Mutating a minibinder against flagellar FliJ

The target is the flagellar FliJ protein from Alphaproteobacteria: MAGDTLDTLVRLAGRSVDNARRALQVLLAEEDRINADYAALAERIESESEMVRAKPEFGSQFGSFMVWAKDRREKLDAEMRELVPKIDTVRDALADAFAEQKKYEIAKQNRDEAEAADEKRKEGIAMDEMGLNAFRRKDGA

The starting binder is: MSDDEKALLDTISKFSRVIADDNSSPEEKETARKAAKAFFVLLASGVSPEEAEDILQKEFKGYFS

Predicted starting complex, target first:
């Protein structure tokens, strides 16, 4: 097989891995943001609950807050529902790209080793012929 | 987020919606997974996200609805 073909496949597979990895990194960062927002909401709910238990005159304000909190939670849930399948899709594509990259790297390594062994064999033949020619010329000169 | 990354992720969203949709058949889901893998191969060869999506729509007709 021509060396340019395997070299090209290795390079293209590497770019495919890099593109999938970058996409995954962006998606995982978004997941981290959403999880931080869940945690912040949980802390806010606990803080507001403690306040209204201590000062019942805040009951109306707490009711309005809980309406907002429910809406906020629903929006976070929707964002996560959209995000998780994207992460899974890109993870599957990344795993496949890694497998293809490794396959082509092994094929290239096998070709390179075979070519190196063949070049060593040819060098041995050339050196044997050069020695024979040198011996023949010395006797004939 | 770069414009190229936005376009890439918008296309991935279309594949992932098919994969996640309970109304999608197992065959439709597998085709979308194959399309997502092919998408990254096309990007690696220098095809834009928009061109890659157009190619995949033609190759995988009816699997992205």
């Amino acid at each position: 097989m021509a060396g340019d073909t395997l070299d090209t496949l290795v390079r293209l597979a590497g770019r495919s891995v890099d593109n999938a990895r970058r996409a995954l990194q962006v998606l995982l960062a978004e997941e981290d943001r959403i999880n931080a927002d869940y945690a912040a909401l949980a802390e806010r709910i606990e803080s507001e609950s403690e306040m209204v238990r201590a000062k019942p005159e805040f009951g109306s304000q707490f009711g309005s807050f809980m309406v907002w909190a429910k809406d906020r939670r629903e929006k976070l849930d929707a964002e996560m529902r959209e995000l998780v399948p994207k992460i899974d899709t890109v993870r599957d594509a990344l795993a496949d790209a890694f497998a293809e990259q490794k396959k082509y790297e092994i094929a290239k390594q096998n070709r390179d080793e075979a070519e190196a062994a063949d070049e060593k064999r040819k060098e041995g033949i050339a050196m044997d012929e050069m020695g024979l020619n040198a011996f023949r010329r010395k006797d004939g000169a | 987020m770069s414009d190229d990354e936005k376009a890439l992720l918008d296309t991935i969203s279309k594949f992932s919606r098919v994969i996640a949709d309970d109304n999608s058949s197992p065959e439709e889901k597998e085709t979308a997974r194959k399309a997502a893998k092919a998408f990254f191969v096309l990007l690696a060869s220098g095809v834009s996200p928009e061109e890659a999506e157009d190619i995949l729509q033609k190759e995988f007709k009816g699997y992205f609805s």

All structures and outcomes here are computed predictions, with no experimental testing behind them.

The first variant puts valine in place of the binder's Ser16, lysine in place of Arg33 and glutamate in place of Ala36. Ser16 rests on target Pro85 and Lys86, Ala36 grazes target Thr89 and Ala93, and Arg33 has no steady partner. The combination is predicted to be strongly deleterious, so the starting design remains the parent. No reliable complex emerges, perhaps because Glu36 brings a charge into a tight spot.

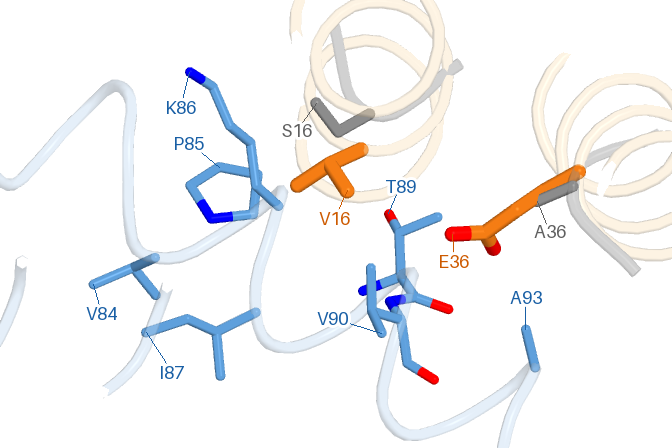
Val16 and Glu36 overlaid on the parent's pose near target Pro85, Lys86, Thr89 and Ala93, with old side chains gray, new ones orange and target residues blue. Only one of the repeated predictions is pictured each time, with dashes for its possible hydrogen bonds; the text counts only contacts that most of the models share.

Next come aspartate in place of Glu5, isoleucine in place of Leu9, valine in place of Ser16 and asparagine in place of Ser65. Glu5 brushes target Val26, Leu9 lies against target Val26 and Leu27, Ser16 meets target Pro85 and Lys86, and Ser65 makes no lasting contact. This variant outperforms the parent in silico and replaces it. Asp5 forms a salt bridge with target Arg22, Ile9 adds target Ala23, and Val16 adds target Thr89. Binder Leu8 also reaches Ala23, and binder Lys37 pairs with target Asp92, although the bridge from binder Arg17 to target Glu82 disappears. Broader nonpolar packing and the new charge pairs probably help, but no single mutation can take the credit.

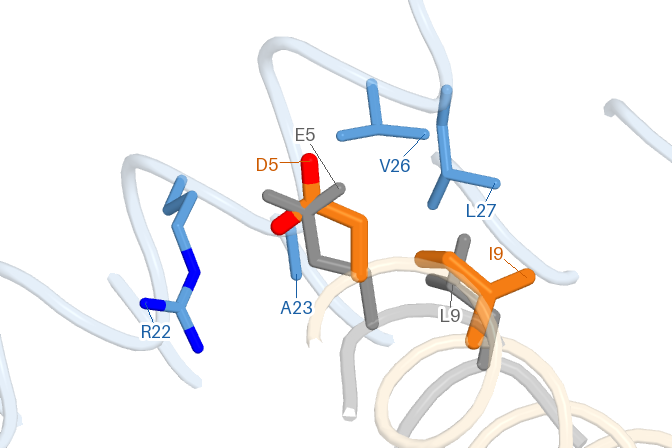
Ile9 and Asp5 beside target Arg22, Ala23, Val26 and Leu27.

The new parent receives arginine in place of Val16, alanine in place of Val41, phenylalanine in place of Leu43 and glutamate in place of Ala44. Val16 covers target Pro85, Lys86 and Thr89, while Val41 and Leu43 skim target Ser16 and Asn19, respectively. Ala44 nestles against target Leu12, Arg15 and Ser16, with a backbone hydrogen bond to Arg15. The variant underperforms badly in silico. It cannot be placed with confidence, plausibly because long charged side chains crowd sites 16 and 44.

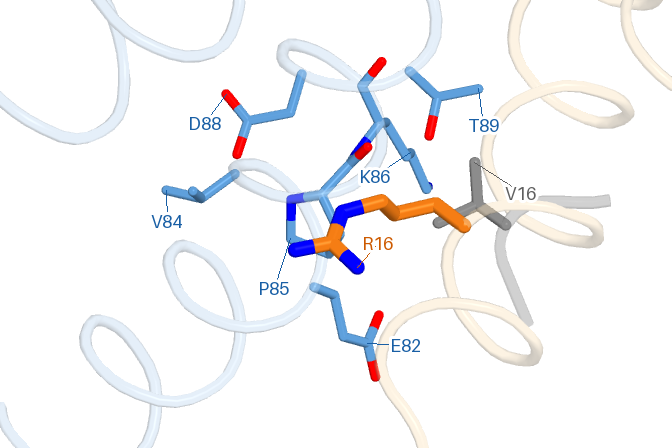
Arg16 overlaid on the parent's pose near target Pro85, Lys86, Asp88 and Thr89.

Another variant has proline in place of Asp5, phenylalanine in place of Leu8 and leucine in place of Val16. Asp5 pairs with target Arg22, Leu8 touches target Ala23, and Val16 sits by target Pro85. The predicted effect is severely deleterious, with no dependable pose. Proline cannot keep the salt bridge and may distort the first helix.

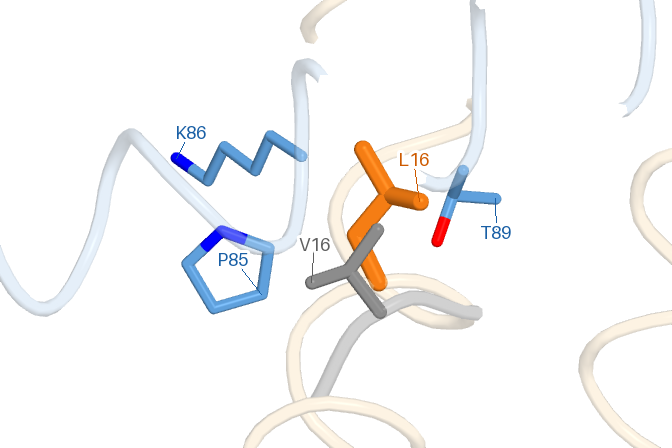
Leu16 with target Pro85, Lys86 and Thr89.

Now take phenylalanine in place of Leu8, with glutamate in place of both Lys37 and Ala44. Leu8 meets target Ala23, Lys37 bridges to target Asp92 and Asp96, and Ala44 abuts target Arg15. In silico, this falls far below the parent. The docking is uncertain, but repulsion between Glu37 and the aspartates is a reasonable suspect.

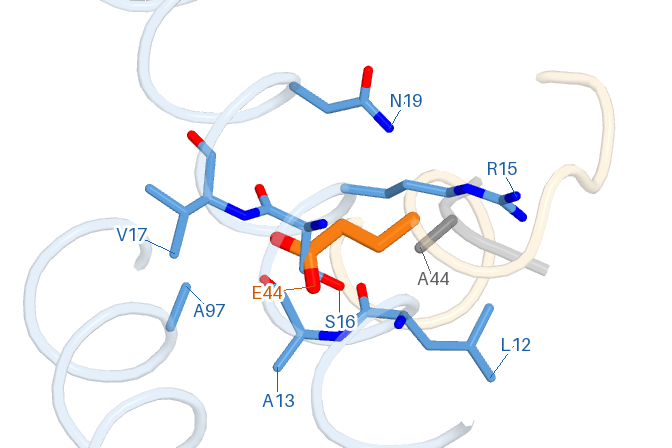
Glu44 overlaid on the parent's pose near target Leu12, Arg15 and Ser16.

Leucine in place of Ile9 comes with isoleucine in place of Phe40 and glycine in place of Ala44. Ile9 covers target Ala23, Val26 and Leu27, Phe40 spans target Asn19, Ala20, Ala23 and Ala93, and Ala44 adjoins target Arg15. The set is predicted to be highly deleterious and gives no trustworthy complex. Since the starting design tolerates Leu9, the lost aromatic ring or the helix-loosening glycine is the likelier cause.

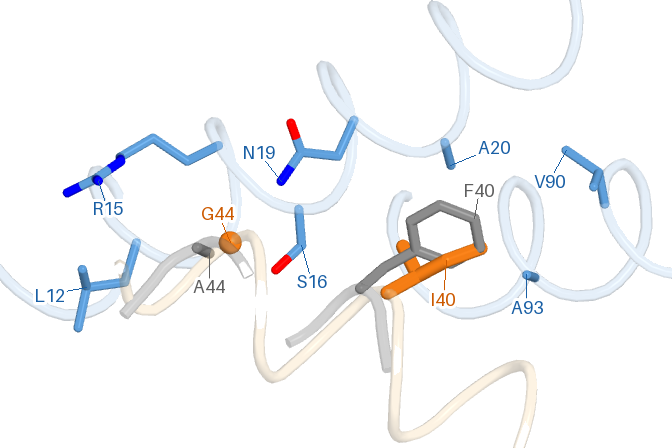
Ile40 and Gly44 with target Arg15, Ser16, Asn19, Ala20 and Ala93.

The following variant uses glycine in place of Ala20, histidine in place of Ala36 and glutamine in place of Lys37. Ala20 leans on target Pro85, Ala36 lies near target Thr89, and Lys37 engages target Asp92 and Asp96. It underperforms by a wide margin in silico, without a settled pose. Neutral glutamine cannot form those salt bridges, and glycine gives up a packing methyl group, so both may contribute.

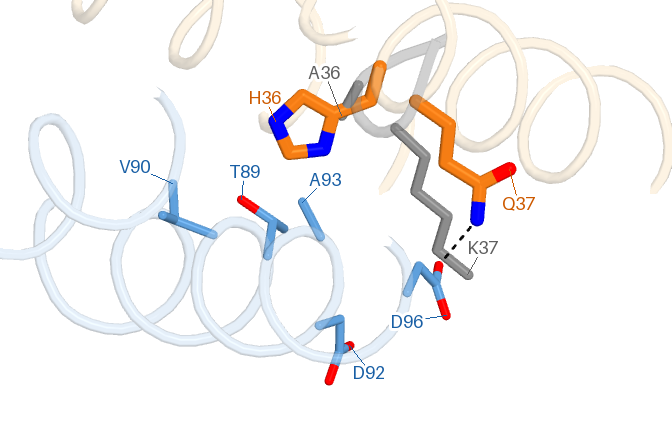
Gln37 and His36 with target Thr89, Asp92, Ala93 and Asp96.

Valine in place of both Ile9 and Ala20 is combined with isoleucine in place of Val41 and phenylalanine in place of Ala44. Ile9 touches target Val26, Ala20 touches target Pro85, and the other two lie by target Ser16. The prediction is strongly deleterious. No convincing arrangement appears, possibly because a phenyl ring cannot fit where Ala44 approaches the target helix.

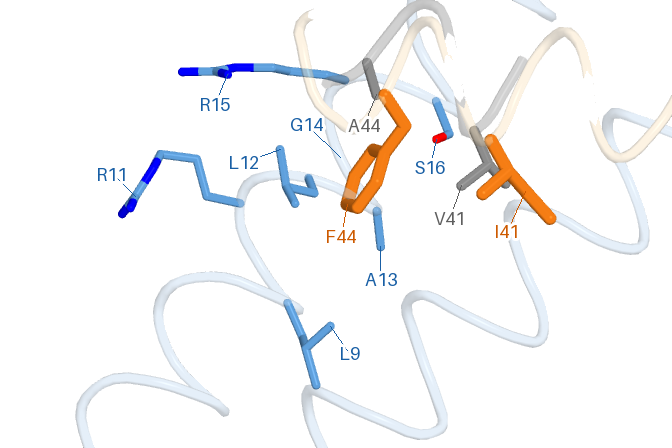
Phe44 and Ile41 overlaid on the parent's pose near target Leu12, Arg15 and Ser16.

Consider isoleucine in place of Asp5, asparagine in place of Lys37, tryptophan in place of Phe40 and aspartate in place of Ala44. The first two pair with target Arg22 and with Asp92 and Asp96, while Phe40 covers target Ala20 and Ala44 meets target Arg15. This variant greatly underperforms in silico. Its placement is unresolved, though losing the salt bridges on both binder helices could be enough.

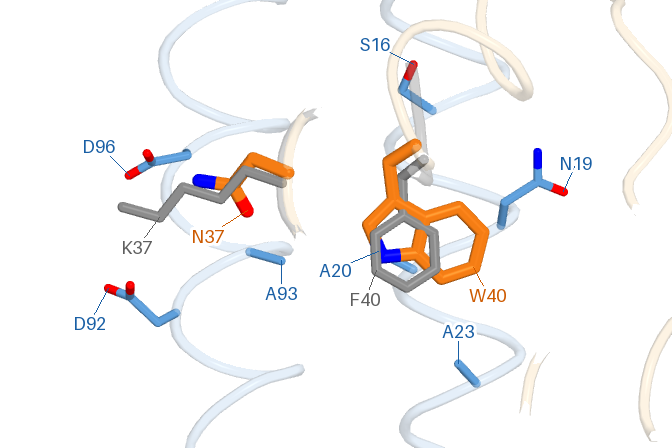
Trp40 and Asn37 overlaid on the parent's pose near target Ala20, Asp92, Ala93 and Asp96.

Then come lysine in place of Ile9, valine in place of Ala36 and asparagine in place of Phe40. Ile9 and Phe40 share target Ala23, and Ala36 lightly touches target Ala93. Together the mutations are predicted to be very deleterious. There is no credible pose, and polar groups probably suit this largely nonpolar surface poorly.

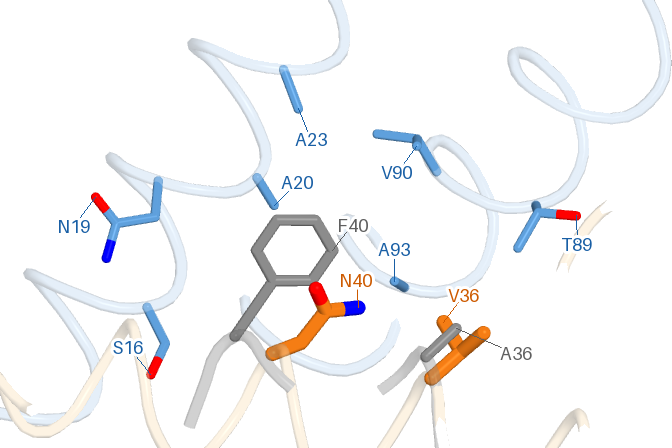
Asn40 and Val36 overlaid on the parent's pose near target Ala20, Ala23, Thr89 and Ala93.

A further variant carries asparagine in place of Leu8, tryptophan in place of Ile9, glutamine in place of Val16 and tyrosine in place of Phe40. Val16 lies on target Pro85, and the others gather around target Ala23. It trails the parent heavily in silico and finds no clear docking. Added bulk and polarity may both disrupt the packing.

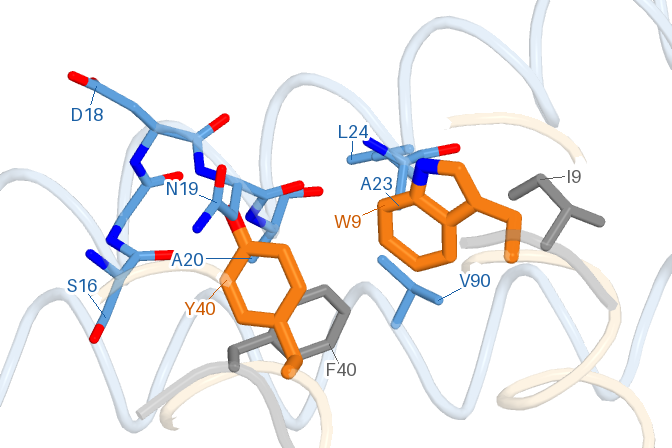
Tyr40 and Trp9 overlaid on the parent's pose near target Asn19, Ala20, Ala23 and Leu24.

Next are glutamate in place of Asp5, isoleucine in place of Val16, arginine in place of Lys37 and phenylalanine in place of Ala44. Their target partners include Arg22, Pro85, Asp96 and Arg15, respectively. The result is predicted to be sharply deleterious, with no reliable complex. Three mutations preserve side-chain character, which casts suspicion on Phe44 without isolating it.

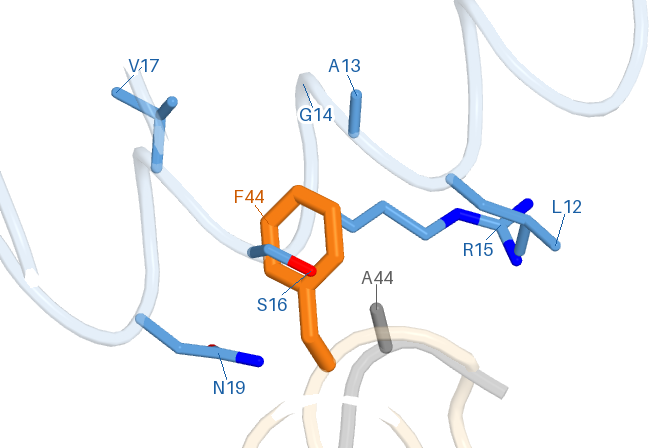
Phe44 overlaid on the parent's pose near target Leu12, Arg15, Ser16 and Asn19.

Methionine in place of Leu8 is joined by alanine in place of Arg17 and glutamine in place of Ser45. Leu8 rests on target Ala23, Arg17 has no steady partner, and Ser45 grazes target Leu12. The combination is predicted to be beneficial and becomes the parent. Met8 reaches target Arg22 as well as Ala23, while Ala17 and Gln45 gain no contacts. Flexible methionine may fit along the nonpolar stem of Arg22, and alanine and glutamine both suit helices, so the gain may be shared.

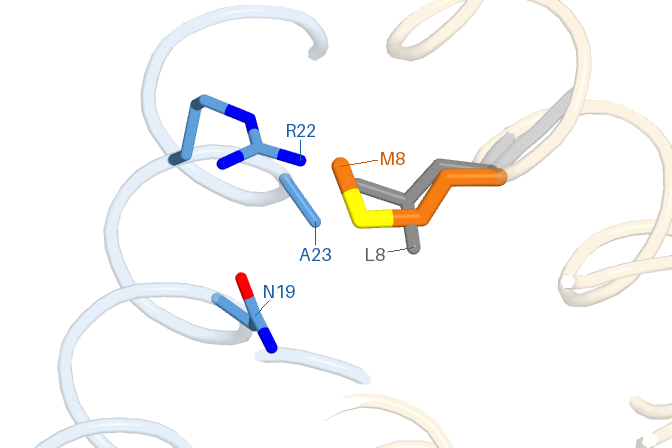
Met8 with target Asn19, Arg22 and Ala23.

This parent receives valine in place of Ile19, tyrosine in place of Ala20, phenylalanine in place of Lys37 and glutamate in place of Phe40. Ile19 skims target Thr89, Ala20 meets target Pro85, and Lys37 pairs with the target aspartates. Phe40 now supplements its packing with a backbone hydrogen bond to target Ser16. The variant underperforms drastically in silico. No pose is dependable, probably because it removes salt bridges and puts a charge on the alanine patch.

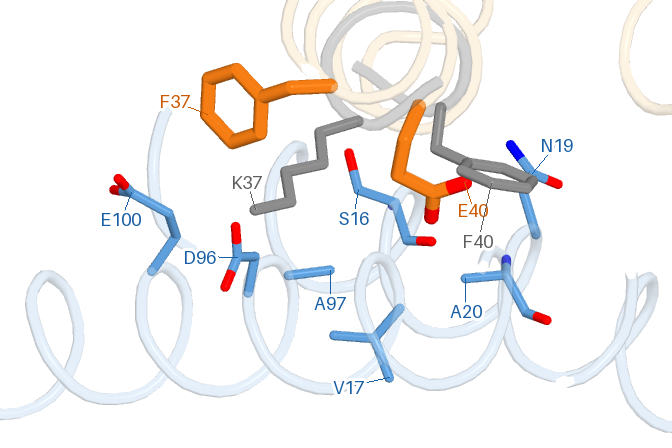
Glu40 and Phe37 overlaid on the parent's pose near target Asn19, Ala20 and Asp96.

Another has isoleucine in place of Thr11, glutamate in place of Val41 and glycine in place of Leu43. Thr11 lacks a steady contact, and the others brush target Ser16 and Asn19. It is predicted to be strongly deleterious. Contacts at the mutated sites stay much the same, but binder Phe40 loses its hydrogen bond to target Ser16. That hardly explains so large a drop, though the second helix may be destabilized.

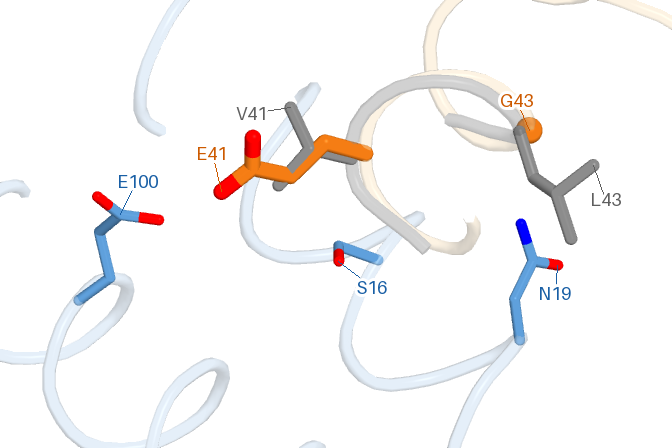
Glu41 and Gly43 with target Ser16, Asn19 and Glu100.

Tryptophan in place of Asp5 accompanies threonine in place of Met8 and serine in place of Leu43. Asp5 and Met8 both engage target Arg22, and Leu43 grazes target Asn19. This variant underperforms in silico. Trp5 spreads over target Asn19, Arg22, Ala23 and Val26, and Ser43 hydrogen-bonds to Asn19. However, the Arg22 salt bridge goes, Thr8 has no steady contact, and binder Ile9 leaves Val26. These losses apparently outweigh the new contacts.

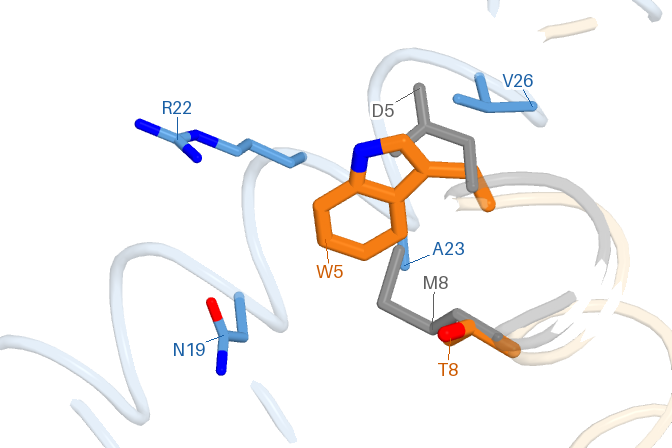
Trp5 and Thr8 with target Asn19, Arg22, Ala23 and Val26.

Now consider alanine in place of Ser13, threonine in place of Ile19, methionine in place of Phe40 and serine in place of Ala44. Ser13 hydrogen-bonds to target Lys86, Ile19 skims target Thr89, and Phe40 and Ala44 both meet target Ser16. The predicted effect is highly deleterious, leaving the pose uncertain. Losing the Ser13 hydroxyl and the Phe40 ring could each matter.

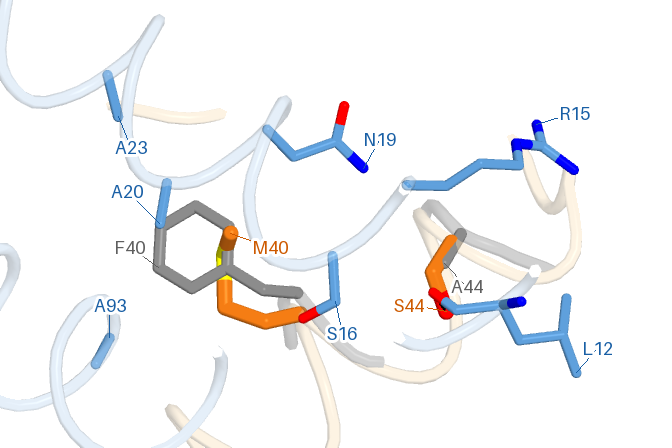
Met40 and Ser44 with target Arg15, Ser16, Ala20 and Ala93.

Proline in place of Ile12 comes with leucine in place of Phe40 and glutamine in place of Leu43. Ile12 just reaches target Val90, Phe40 covers the target's alanine patch, and Leu43 brushes target Asn19. The variant underperforms severely in silico, with no reliable docking. Proline probably disrupts the first helix, so this says little about leucine alone.

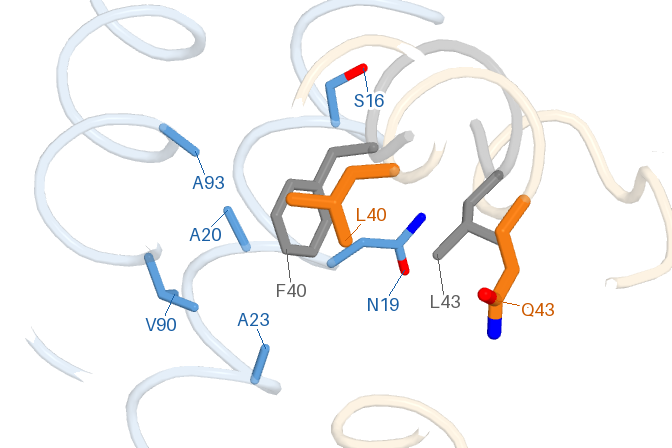
Leu40 and Gln43 overlaid on the parent's pose near target Asn19, Ala20, Val90 and Ala93.

The best design overall carries forward Asp5, Ile9, Val16 and Asn65, together with Met8, Ala17 and Gln45. It outperforms the starting binder in silico and has a confidently predicted interface.

Its sequence is: MSDDDKAMIDTISKFVAVIADDNSSPEEKETARKAAKAFFVLLAQGVSPEEAEDILQKEFKGYFN

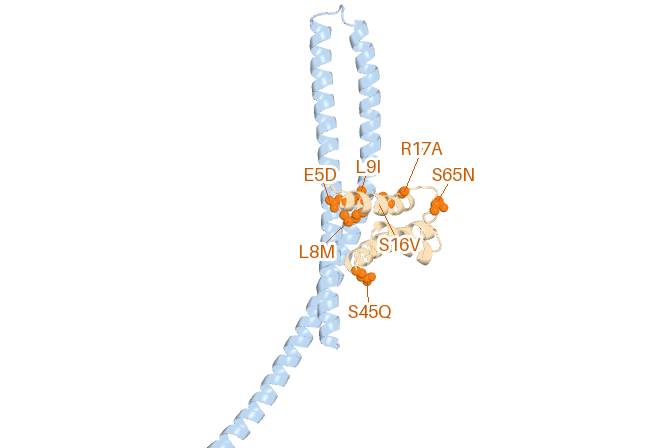
The whole final complex, with the target pale blue, the binder pale orange and side chains that differ from the start as orange spheres.

For this target, the predictions favor a nonpolar core flanked by complementary charges. On the binder's first helix, that means flexible Met8 and branched Ile9 over target Ala23 and its neighbors, with compact Val16 and Ala20 around target Pro85. On the second, it means aromatic Phe40 across target Ala20, Ala23 and Ala93, and small Ala44 against target Arg15 and Ser16. The favored polar partners are binder Asp5 for target Arg22, binder Ser13 for target Lys86, and binder Lys37 for target Asp92 and Asp96.

The predictions disfavor variants that remove those salt bridges, put bulk or charge at binder position 44, replace Phe40, or introduce proline or glycine into the helices. Every variant combines several mutations, so these preferences for individual positions remain inferences.